# Substitutions in a minibinder against ribonuclease VapC

The target was ribonuclease VapC from Micrococcales.

Target sequence: MIVADANVVIAVSKPGHVHHHDATRIVRDHGVDGIVLHSLTMAEVLVGPAKAGAHAQARRLLAAAGFALSPTGDPTPESLALVRATTSLKMPDACVLATAEHLDTALATFDARLARDAFARGVSIHGLHG

Starting minibinder sequence: MSKAEELAYYFDRFVEKLEKVREALRELDDDDDEEALDEFRDAYVDAVDEGNNLLVAMAKGGGLPEEAEEKIDELLEIIRERRRRRR

In silico complex, binder last:
């Protein structure tokens, strides 16, 4: 089980994306065990489908690809505030990092700043060759 | 290609990939069989990729056929079954 940011979902969804192959590998390796999204991250990736009225079906396909909400819920507001206060991350990335800490699991991302801040806090990273 | 032709094309491809996942799961008895596991993982991501193509085609048409929803649910059930066997 690992946590992912929105860019992993976007990359797997778009064959022309520069990170498509790497995101497909993440799904190949982790999809059966589960890839957790913060509820804000799930909402973000469903906006495009929602504009076309397809967000329920997109949610089903995401689940089939292994993307799910945390089985124990999102991190507490207090833990999220602490991550936000102790990093330079914007709120969406802070939610992702806080989720990885909440579940004590690795984080998949292609964003170098998120990866660096996560690594500095003891979170293992997938997606940037490290 | 018309919207209807594109939808039919990606629906057929998704169904084909779904059958490959079923075949690979049937051949996967033990996670120690690395070749069977790789074949399952490859079939799995191929089905996900074609599912994404199907979803895009459906969104272009402004609606989603019931049959496509049923096939997406079949992939989800295969993955849920695989997950149960490992736990």
């Amino acid at each position: 089980m690992i946590v992912a940011d929105a860019n992993v979902v976007i990359a797997v969804s778009k064959p022309g994306h520069v990170h498509h192959h790497d995101a497909t590998r993440i799904v190949r390796d982790h999809g059966v065990d589960g890839i957790v999204l913060h509820s804000l991250t799930m909402a973000e990736v469903l906006v495009g489908p929602a504009k076309a009225g397809a967000h329920a079906q997109a949610r089903r396909l995401l689940a089939a690809a292994g993307f799910a909400l945390s089985p124990t819920g999102d991190p507490t507001p207090e833990s999220l505030a602490l991550v936000r206060a102790t990093t330079s991350l914007k709120m969406p990335d802070a939610c992702v990092l806080a989720t990885a800490e909440h579940l004590d699991t690795a984080l998949a991302t292609f964003d170098a700043r998120l990866a660096r801040d996560a690594f500095a806090r003891g979170v293992s990273i997938h997606g940037l060759h490290g | 290609m018309s919207k209807a032709e594109e939808l039919a094309y990606y629906f057929d491809r998704f169904v084909e990939k779904l059958e490959k996942v079923r075949e690979a799961l049937r051949e996967l008895d033990d996670d120690d069989d690395e070749e069977a596991l790789d074949e399952f993982r490859d079939a799995y991501v191929d089905a996900v990729d074609e599912g994404n193509n199907l979803l895009v085609a459906m969104a272009k048409g402004g609606g989603l056929p019931e049959e496509a929803e049923e096939k997406i649910d079949e992939l989800l059930e295969i993955i849920r079954e695989r997950r149960r066997r490992r736990r």

All structures and binding effects described here, however plausible, were computed and not measured.

## L75T

The L75T substitution was predicted to weaken binding greatly. Leu75, in the binder's third helix, had rested against target Ala64, whereas the threonine mutant could not be placed on the target with confidence. Its contacts were therefore uncertain, but a shorter, polar side chain probably covered the alanine's methyl group poorly. The starting sequence remained the working design.

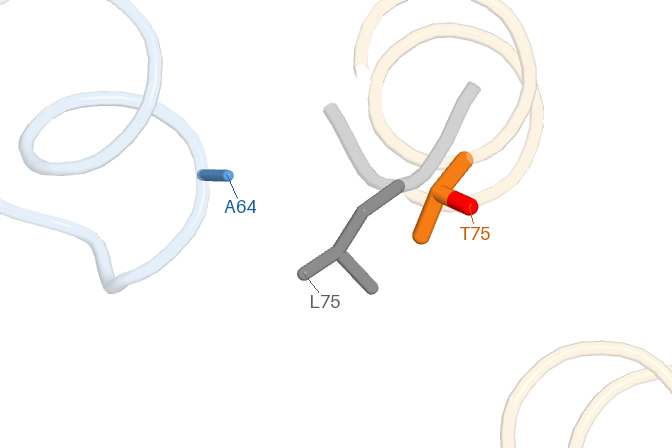
L75T laid onto the earlier design's pose beside target Ala64, with the old side chain in gray, the new one in orange and the target in blue. Each close-up shows one of several predicted models, with close polar atoms joined by dashes; the description keeps to bonds found in a majority of the models.

## R87K

With R87K, predicted binding was essentially unchanged. Neither arginine nor lysine at the binder's C-terminus made a lasting contact with the target, which suggested that this conservative exchange had little to disturb. Arg87 was retained.

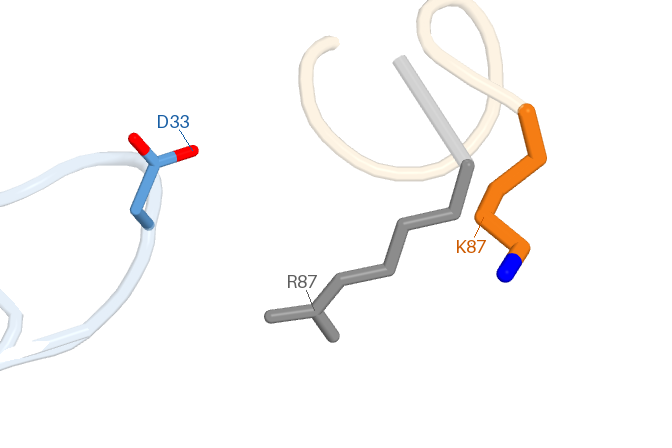
R87K, shown with target Asp33.

## I72S

The I72S mutant was predicted to bind worse. In the third helix, Ile72 had packed against target Arg60 and Leu61. Serine still reached Arg60 and formed a hydrogen bond to target Gln57, but lost Leu61. Among other shifts, binder Leu55 also left Leu61, and binder Glu69 lost its own hydrogen bond to Gln57. The new polar contact apparently could not replace the hydrophobic cover, and Ile72 stayed.

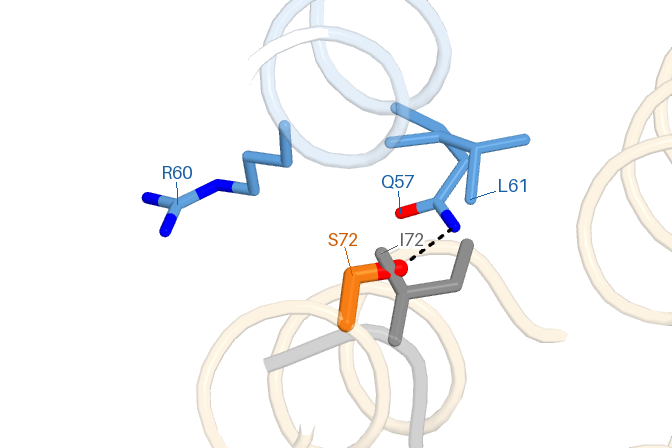
I72S with target Gln57, Arg60 and Leu61.

## R41H

The modelled interaction got weaker with R41H, in the second helix, and the substitution was dropped. Both arginine and histidine lay against target Arg28, so the contacts did not explain the difference. Histidine's shorter reach or its usual lack of charge may have mattered.

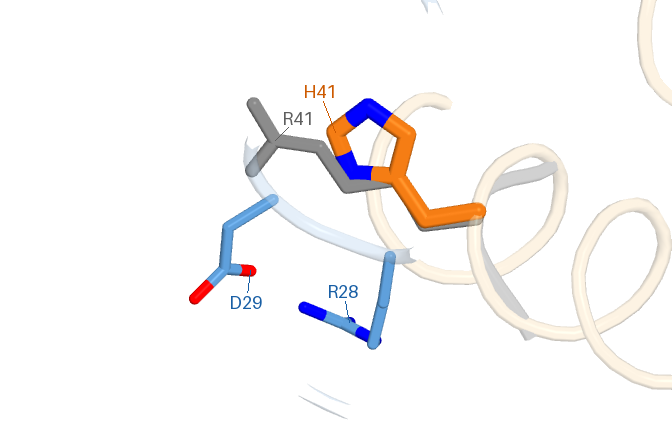
R41H beside target Arg28 and Asp29.

## V48I

V48I was predicted to strengthen binding. Val48, in the second helix, had packed against target Ala65, and isoleucine extended this contact to target Ala64. Alanines leave room for a neighbouring side chain to approach, and the extra carbon plausibly filled that space while preserving valine's branched, nonpolar character. V48I entered the working design.

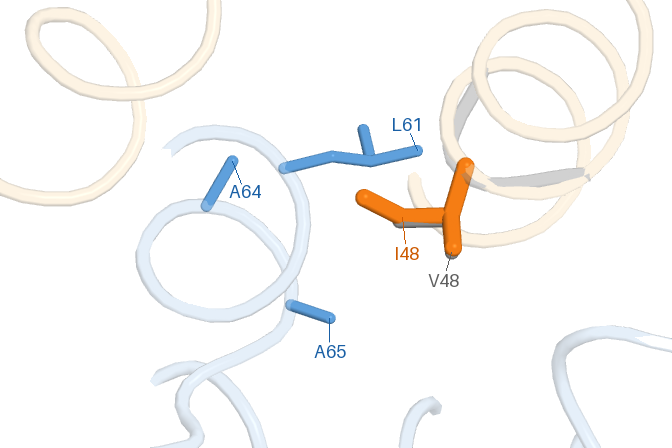
V48I with target Leu61, Ala64 and Ala65.

## V56N

The V56N mutant was predicted to bind about as well as the working design. Val56, in the second helix, had no persistent target contact, and asparagine only grazed target Ser13. The position seemed too peripheral for this exchange to matter, and valine was kept.

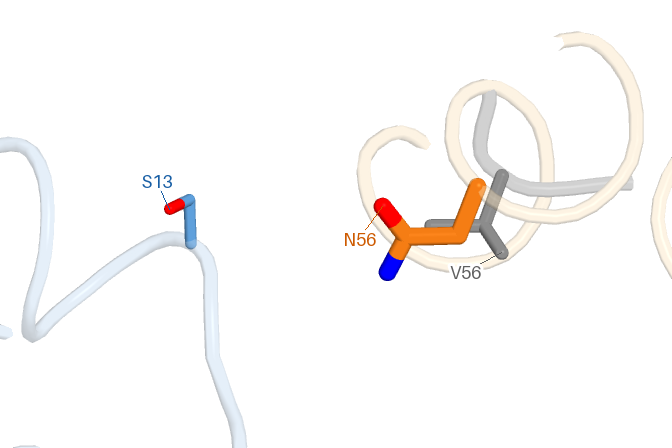
V56N near target Ser13.

## A59E+E69D+D73S

The modelled interaction got stronger with A59E+E69D+D73S. Late in the second helix, Glu59 packed against target Ala52, which the original alanine had only brushed. In the third helix, Asp69 preserved the salt bridge to target Arg60 and the packing on target Gln57, though not the hydrogen bond to it. Ser73 replaced a salt bridge to Arg60 with a hydrogen bond, and binder Asn52 lost contact with target Leu61.

Longer reach at position 59 or less crowding of negative charge around Arg60 could have helped, but no substitution was tested alone. All three were carried forward.

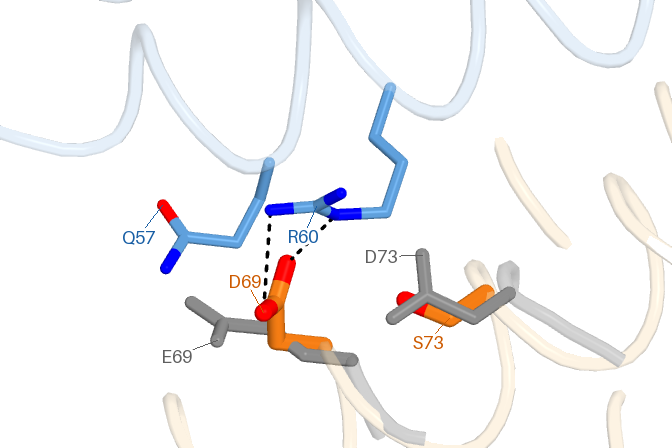
E69D+D73S with target Gln57 and Arg60.

## N52S+V56N+E66P

N52S+V56N+E66P was predicted to weaken binding. In the second helix, Ser52 lay against target Ser13 as asparagine had, and Asn56 added a hydrogen bond to that residue's backbone. Binder position 66, early in the third helix, had no stable target contact as either glutamate or proline. These contacts offered no clear cause for the decline, and the mutant was set aside.

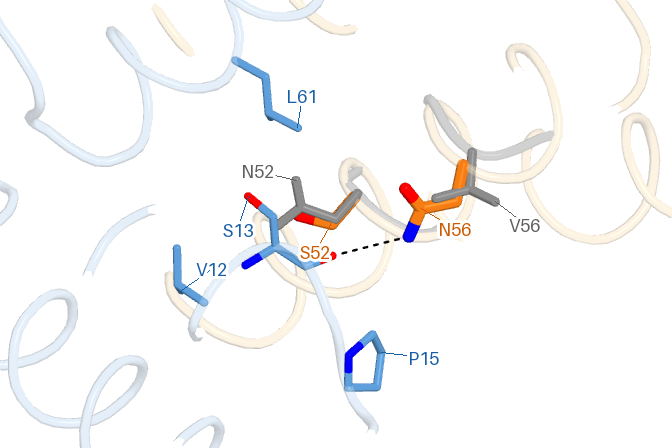
N52S+V56N with target Val12, Ser13, Pro15 and Leu61.

## S73D+I79H+R87M

The S73D+I79H+R87M mutant was predicted to bind much worse. Asp73 restored its salt bridge to target Arg60, and the terminal Met87 remained unengaged. In the third helix, Ile79 had lightly touched target Ala64, while histidine skimmed target Ala63, Ala64 and Gly66.

On the neighbouring helix, binder Tyr44 lost its packing on target Gly31 and Ala65, and binder Val45 lost target Val27. A polar ring at position 79 might have unsettled this region, although its effect was not isolated. None of the three was kept.

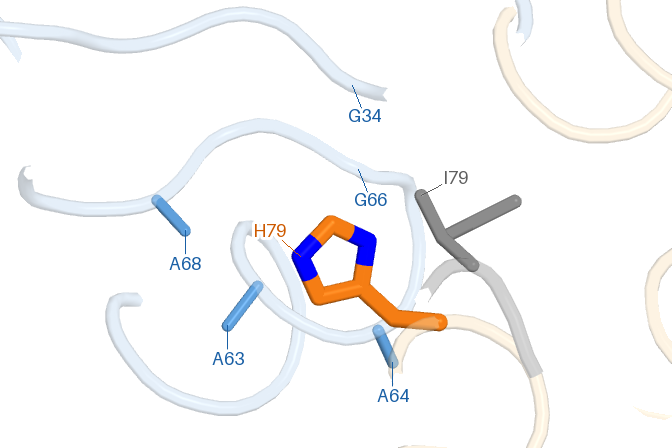
I79H with target Ala63, Ala64 and Gly66, the old binder laid onto the new pose.

## Y44L

With Y44L, the modelled interaction became far weaker. From the second helix, Tyr44 had packed against target Val27, Gly31, Ala64 and Ala65 and hydrogen-bonded to the backbone of both alanines. No reliable pose emerged for the mutant. Leucine has neither the broad ring nor the hydroxyl, so it presumably could not span these two stretches of the target. Tyr44 was retained.

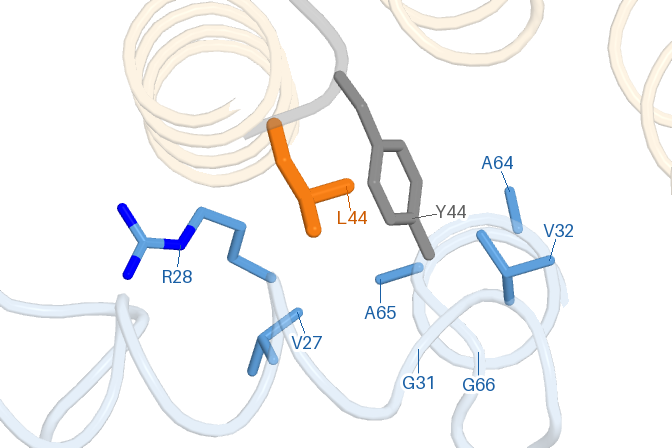
Y44L with target residues including Val27, Gly31, Ala64 and Ala65.

## G51K

G51K was predicted to weaken binding sharply. Gly51, in the second helix, had scarcely reached target Leu61, whereas lysine packed against it. Other contacts rearranged: binder Tyr44 and Val45 lost target Val27, binder Ile48 moved from target Ala64 to Val27, and binder Asn52 gained a hydrogen bond to the backbone of target Val12. A long, charged side chain probably displaced a helix that glycine had allowed to sit close. Gly51 stayed.

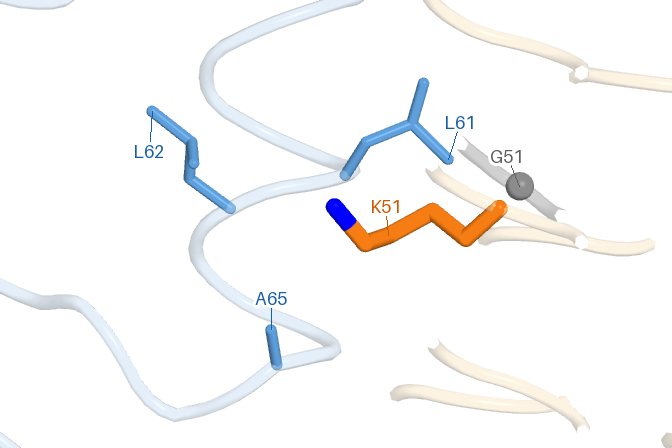
G51K beside target Leu61, Leu62 and Ala65.

## D38G

The D38G mutant was predicted to bind worse and was discarded. Asp38, in the second helix, had formed a salt bridge with target Arg28, which glycine hardly touched. Loss of the charge pair was the simplest explanation, although glycine may also have loosened the helix.

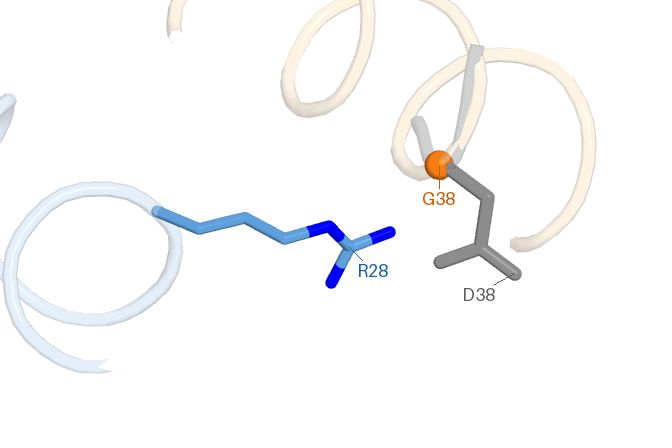
D38G with target Arg28.

## I79V

I79V was predicted to strengthen binding. Although smaller, valine packed against target Ala64, where isoleucine had made only glancing contact. Removing a carbon may have let the third helix settle more snugly while keeping the site nonpolar. The substitution joined the working design.

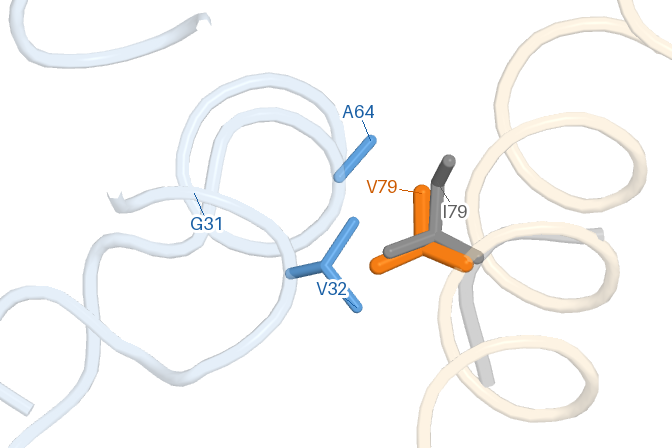
I79V with target Gly31, Val32 and Ala64.

## D38G in the Val79 background

Applied to the updated working design, D38G again made the modelled interaction weaker. The salt bridge to target Arg28 gave way to a marginal contact, and binder Glu59 also lost its packing on target Pro49. The repeated result supported a role for an acidic side chain here, and Asp38 was kept.

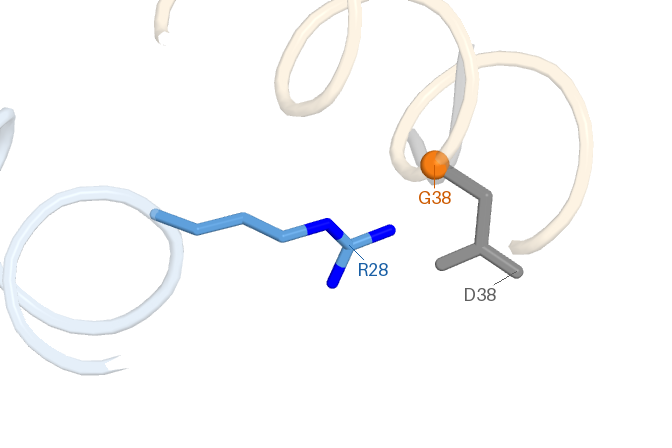
D38G, shown beside target Arg28.

## E23A+L37F+M58V

The E23A+L37F+M58V mutant was predicted to bind worse. Binder positions 23 and 37, in the first and second helices, made no sustained target contact before or after. Met58 had packed against target Gln57, whereas valine merely brushed target Ala54. Binder Leu64 shifted from Ala54 to Gln57, binder Glu59 lost target Pro49, and binder Arg41 gained a salt bridge to target Asp29.

Losing methionine's reach was a plausible cause, but indirect effects of the other substitutions could not be excluded. The working design was unchanged.

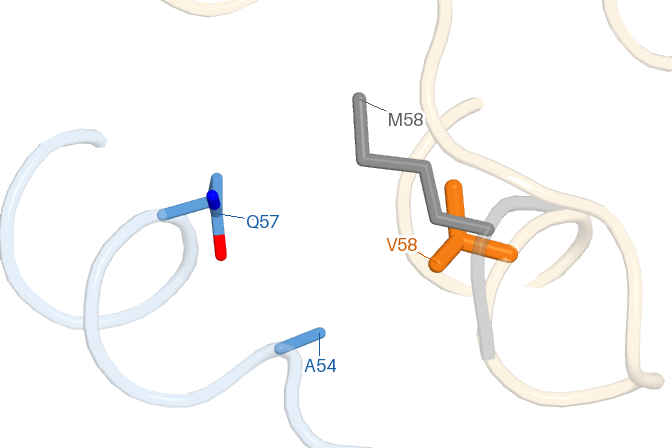
M58V with target Ala54 and Gln57.

## D42F+D49K+E59D

D42F+D49K+E59D, all in the second helix, was predicted to weaken binding greatly. Phe42 lay against target Arg28 in place of a salt bridge, and binder Asp38 lost its bridge to the same arginine. Lys49, like the aspartate before it, only grazed target His20 and Thr24. The shorter Asp59 held target Ala52 but lost target Pro49.

Depriving Arg28 of its acidic partners probably contributed, and gains such as a hydrogen bond from binder Asn52 to the backbone of target Ser13 did not compensate. The individual effects were unresolved, and none of the substitutions was adopted.

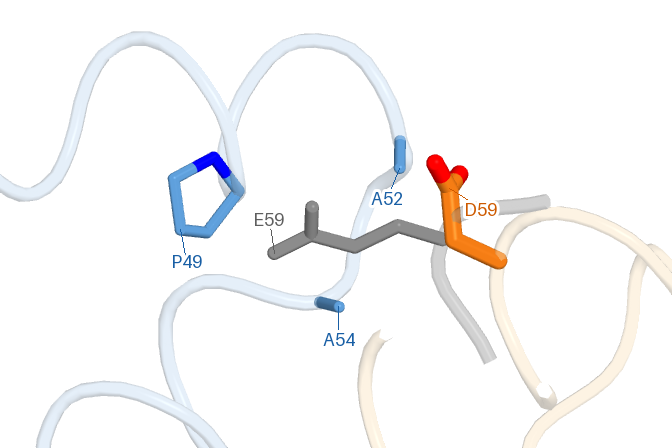
E59D with target Pro49, Ala52 and Ala54.

## N52S+V56N+E66P in the Val79 background

The modelled interaction again got weaker with N52S+V56N+E66P. As before, Ser52 packed against target Ser13, Asn56 bonded to its backbone, and Pro66 made no lasting contact. This time binder Leu64 also moved from target Ala54 to Gln57. The added hydrogen bond was evidently not enough in either background, and the combination was dropped.

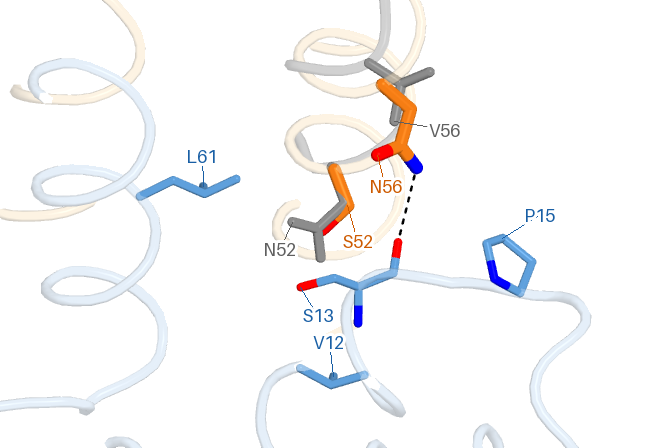
N52S+V56N beside target Val12, Ser13, Pro15 and Leu61.

## N52S

On its own, N52S was predicted to weaken binding, so it could have accounted for the decline of the triple mutants containing it. Both side chains packed against target Ser13, and the only contact lost was between binder Glu59 and target Pro49. The local contacts thus explained little, though the longer amide may have fitted this surface more fully. Asn52 remained.

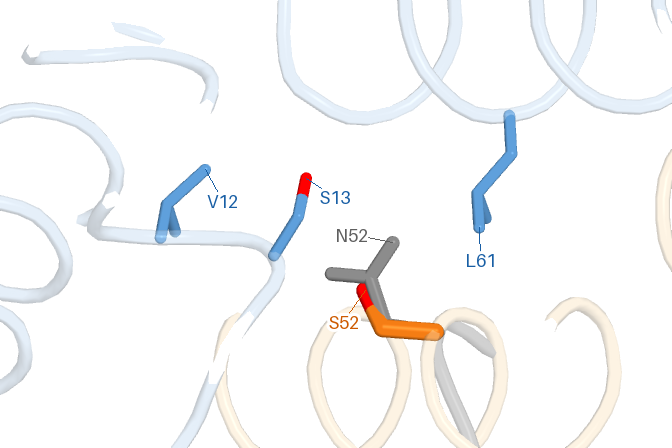
N52S with target Val12, Ser13 and Leu61.

## R41K

R41K left predicted binding about the same, and Arg41 was retained. Like arginine, lysine lay against target Arg28 despite the closeness of their positive charges. Taken with the histidine result, this suggested that a long, flexible, basic side chain suited the position, with no specific need for arginine.

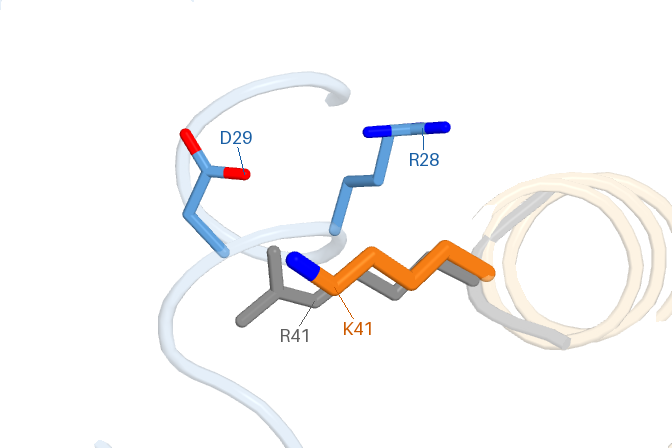
R41K with target Arg28 and Asp29.

## The resulting design

The best design overall carried V48I+A59E+E69D+D73S+I79V. It was predicted to bind far better than the starting minibinder, and its interface was modelled with confidence.

Final sequence: MSKAEELAYYFDRFVEKLEKVREALRELDDDDDEEALDEFRDAYVDAIDEGNNLLVAMEKGGGLPEEADEKISELLEIVRERRRRRR

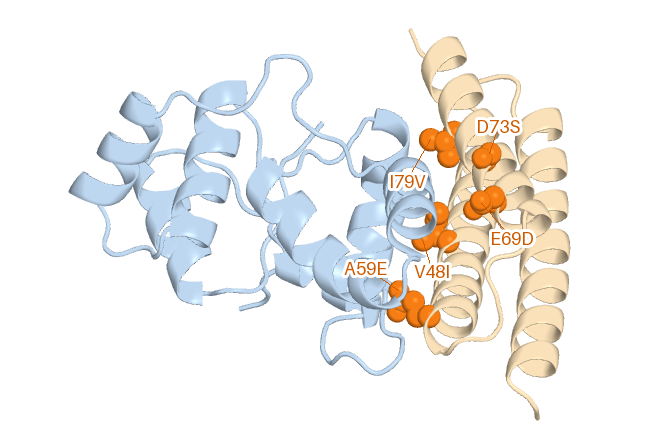
The whole final complex, with the target in pale blue, the binder in pale orange and side chains that differ from the start as orange spheres.

## What the predictions favored for VapC

The predictions favored closely fitted nonpolar side chains from the binder's second and third helices over target Leu61, Ala63, Ala64 and Ala65. Binder Ile48, Ile72, Leu75, Leu76 and Val79 supplied them, while Tyr44 linked this patch to target Val27 and Gly31 through ring packing and hydrogen bonds to the alanine backbones. The preferred size depended on the site, with isoleucine over valine at binder position 48, the reverse at 79, and glycine over lysine at 51.

Around this centre, the models favored acidic binder residues at 38 and 42 for target Arg28, with arginine or lysine at 41, and Asp69 and Ser73 for target Arg60. Binder Asn52 suited target Ser13, and the long Met58 and Glu59 reached target Gln57, Pro49 and Ala52. Support for positions 42, 58, 59, 69 and 73 came only from combined substitutions.

The changes to avoid, by these predictions, were replacing Tyr44 with a smaller aliphatic residue, placing small polar residues at 72 or 75, putting a long, charged side chain at 51, shortening Asn52, introducing histidine at 41, and removing the acidic partners of target Arg28.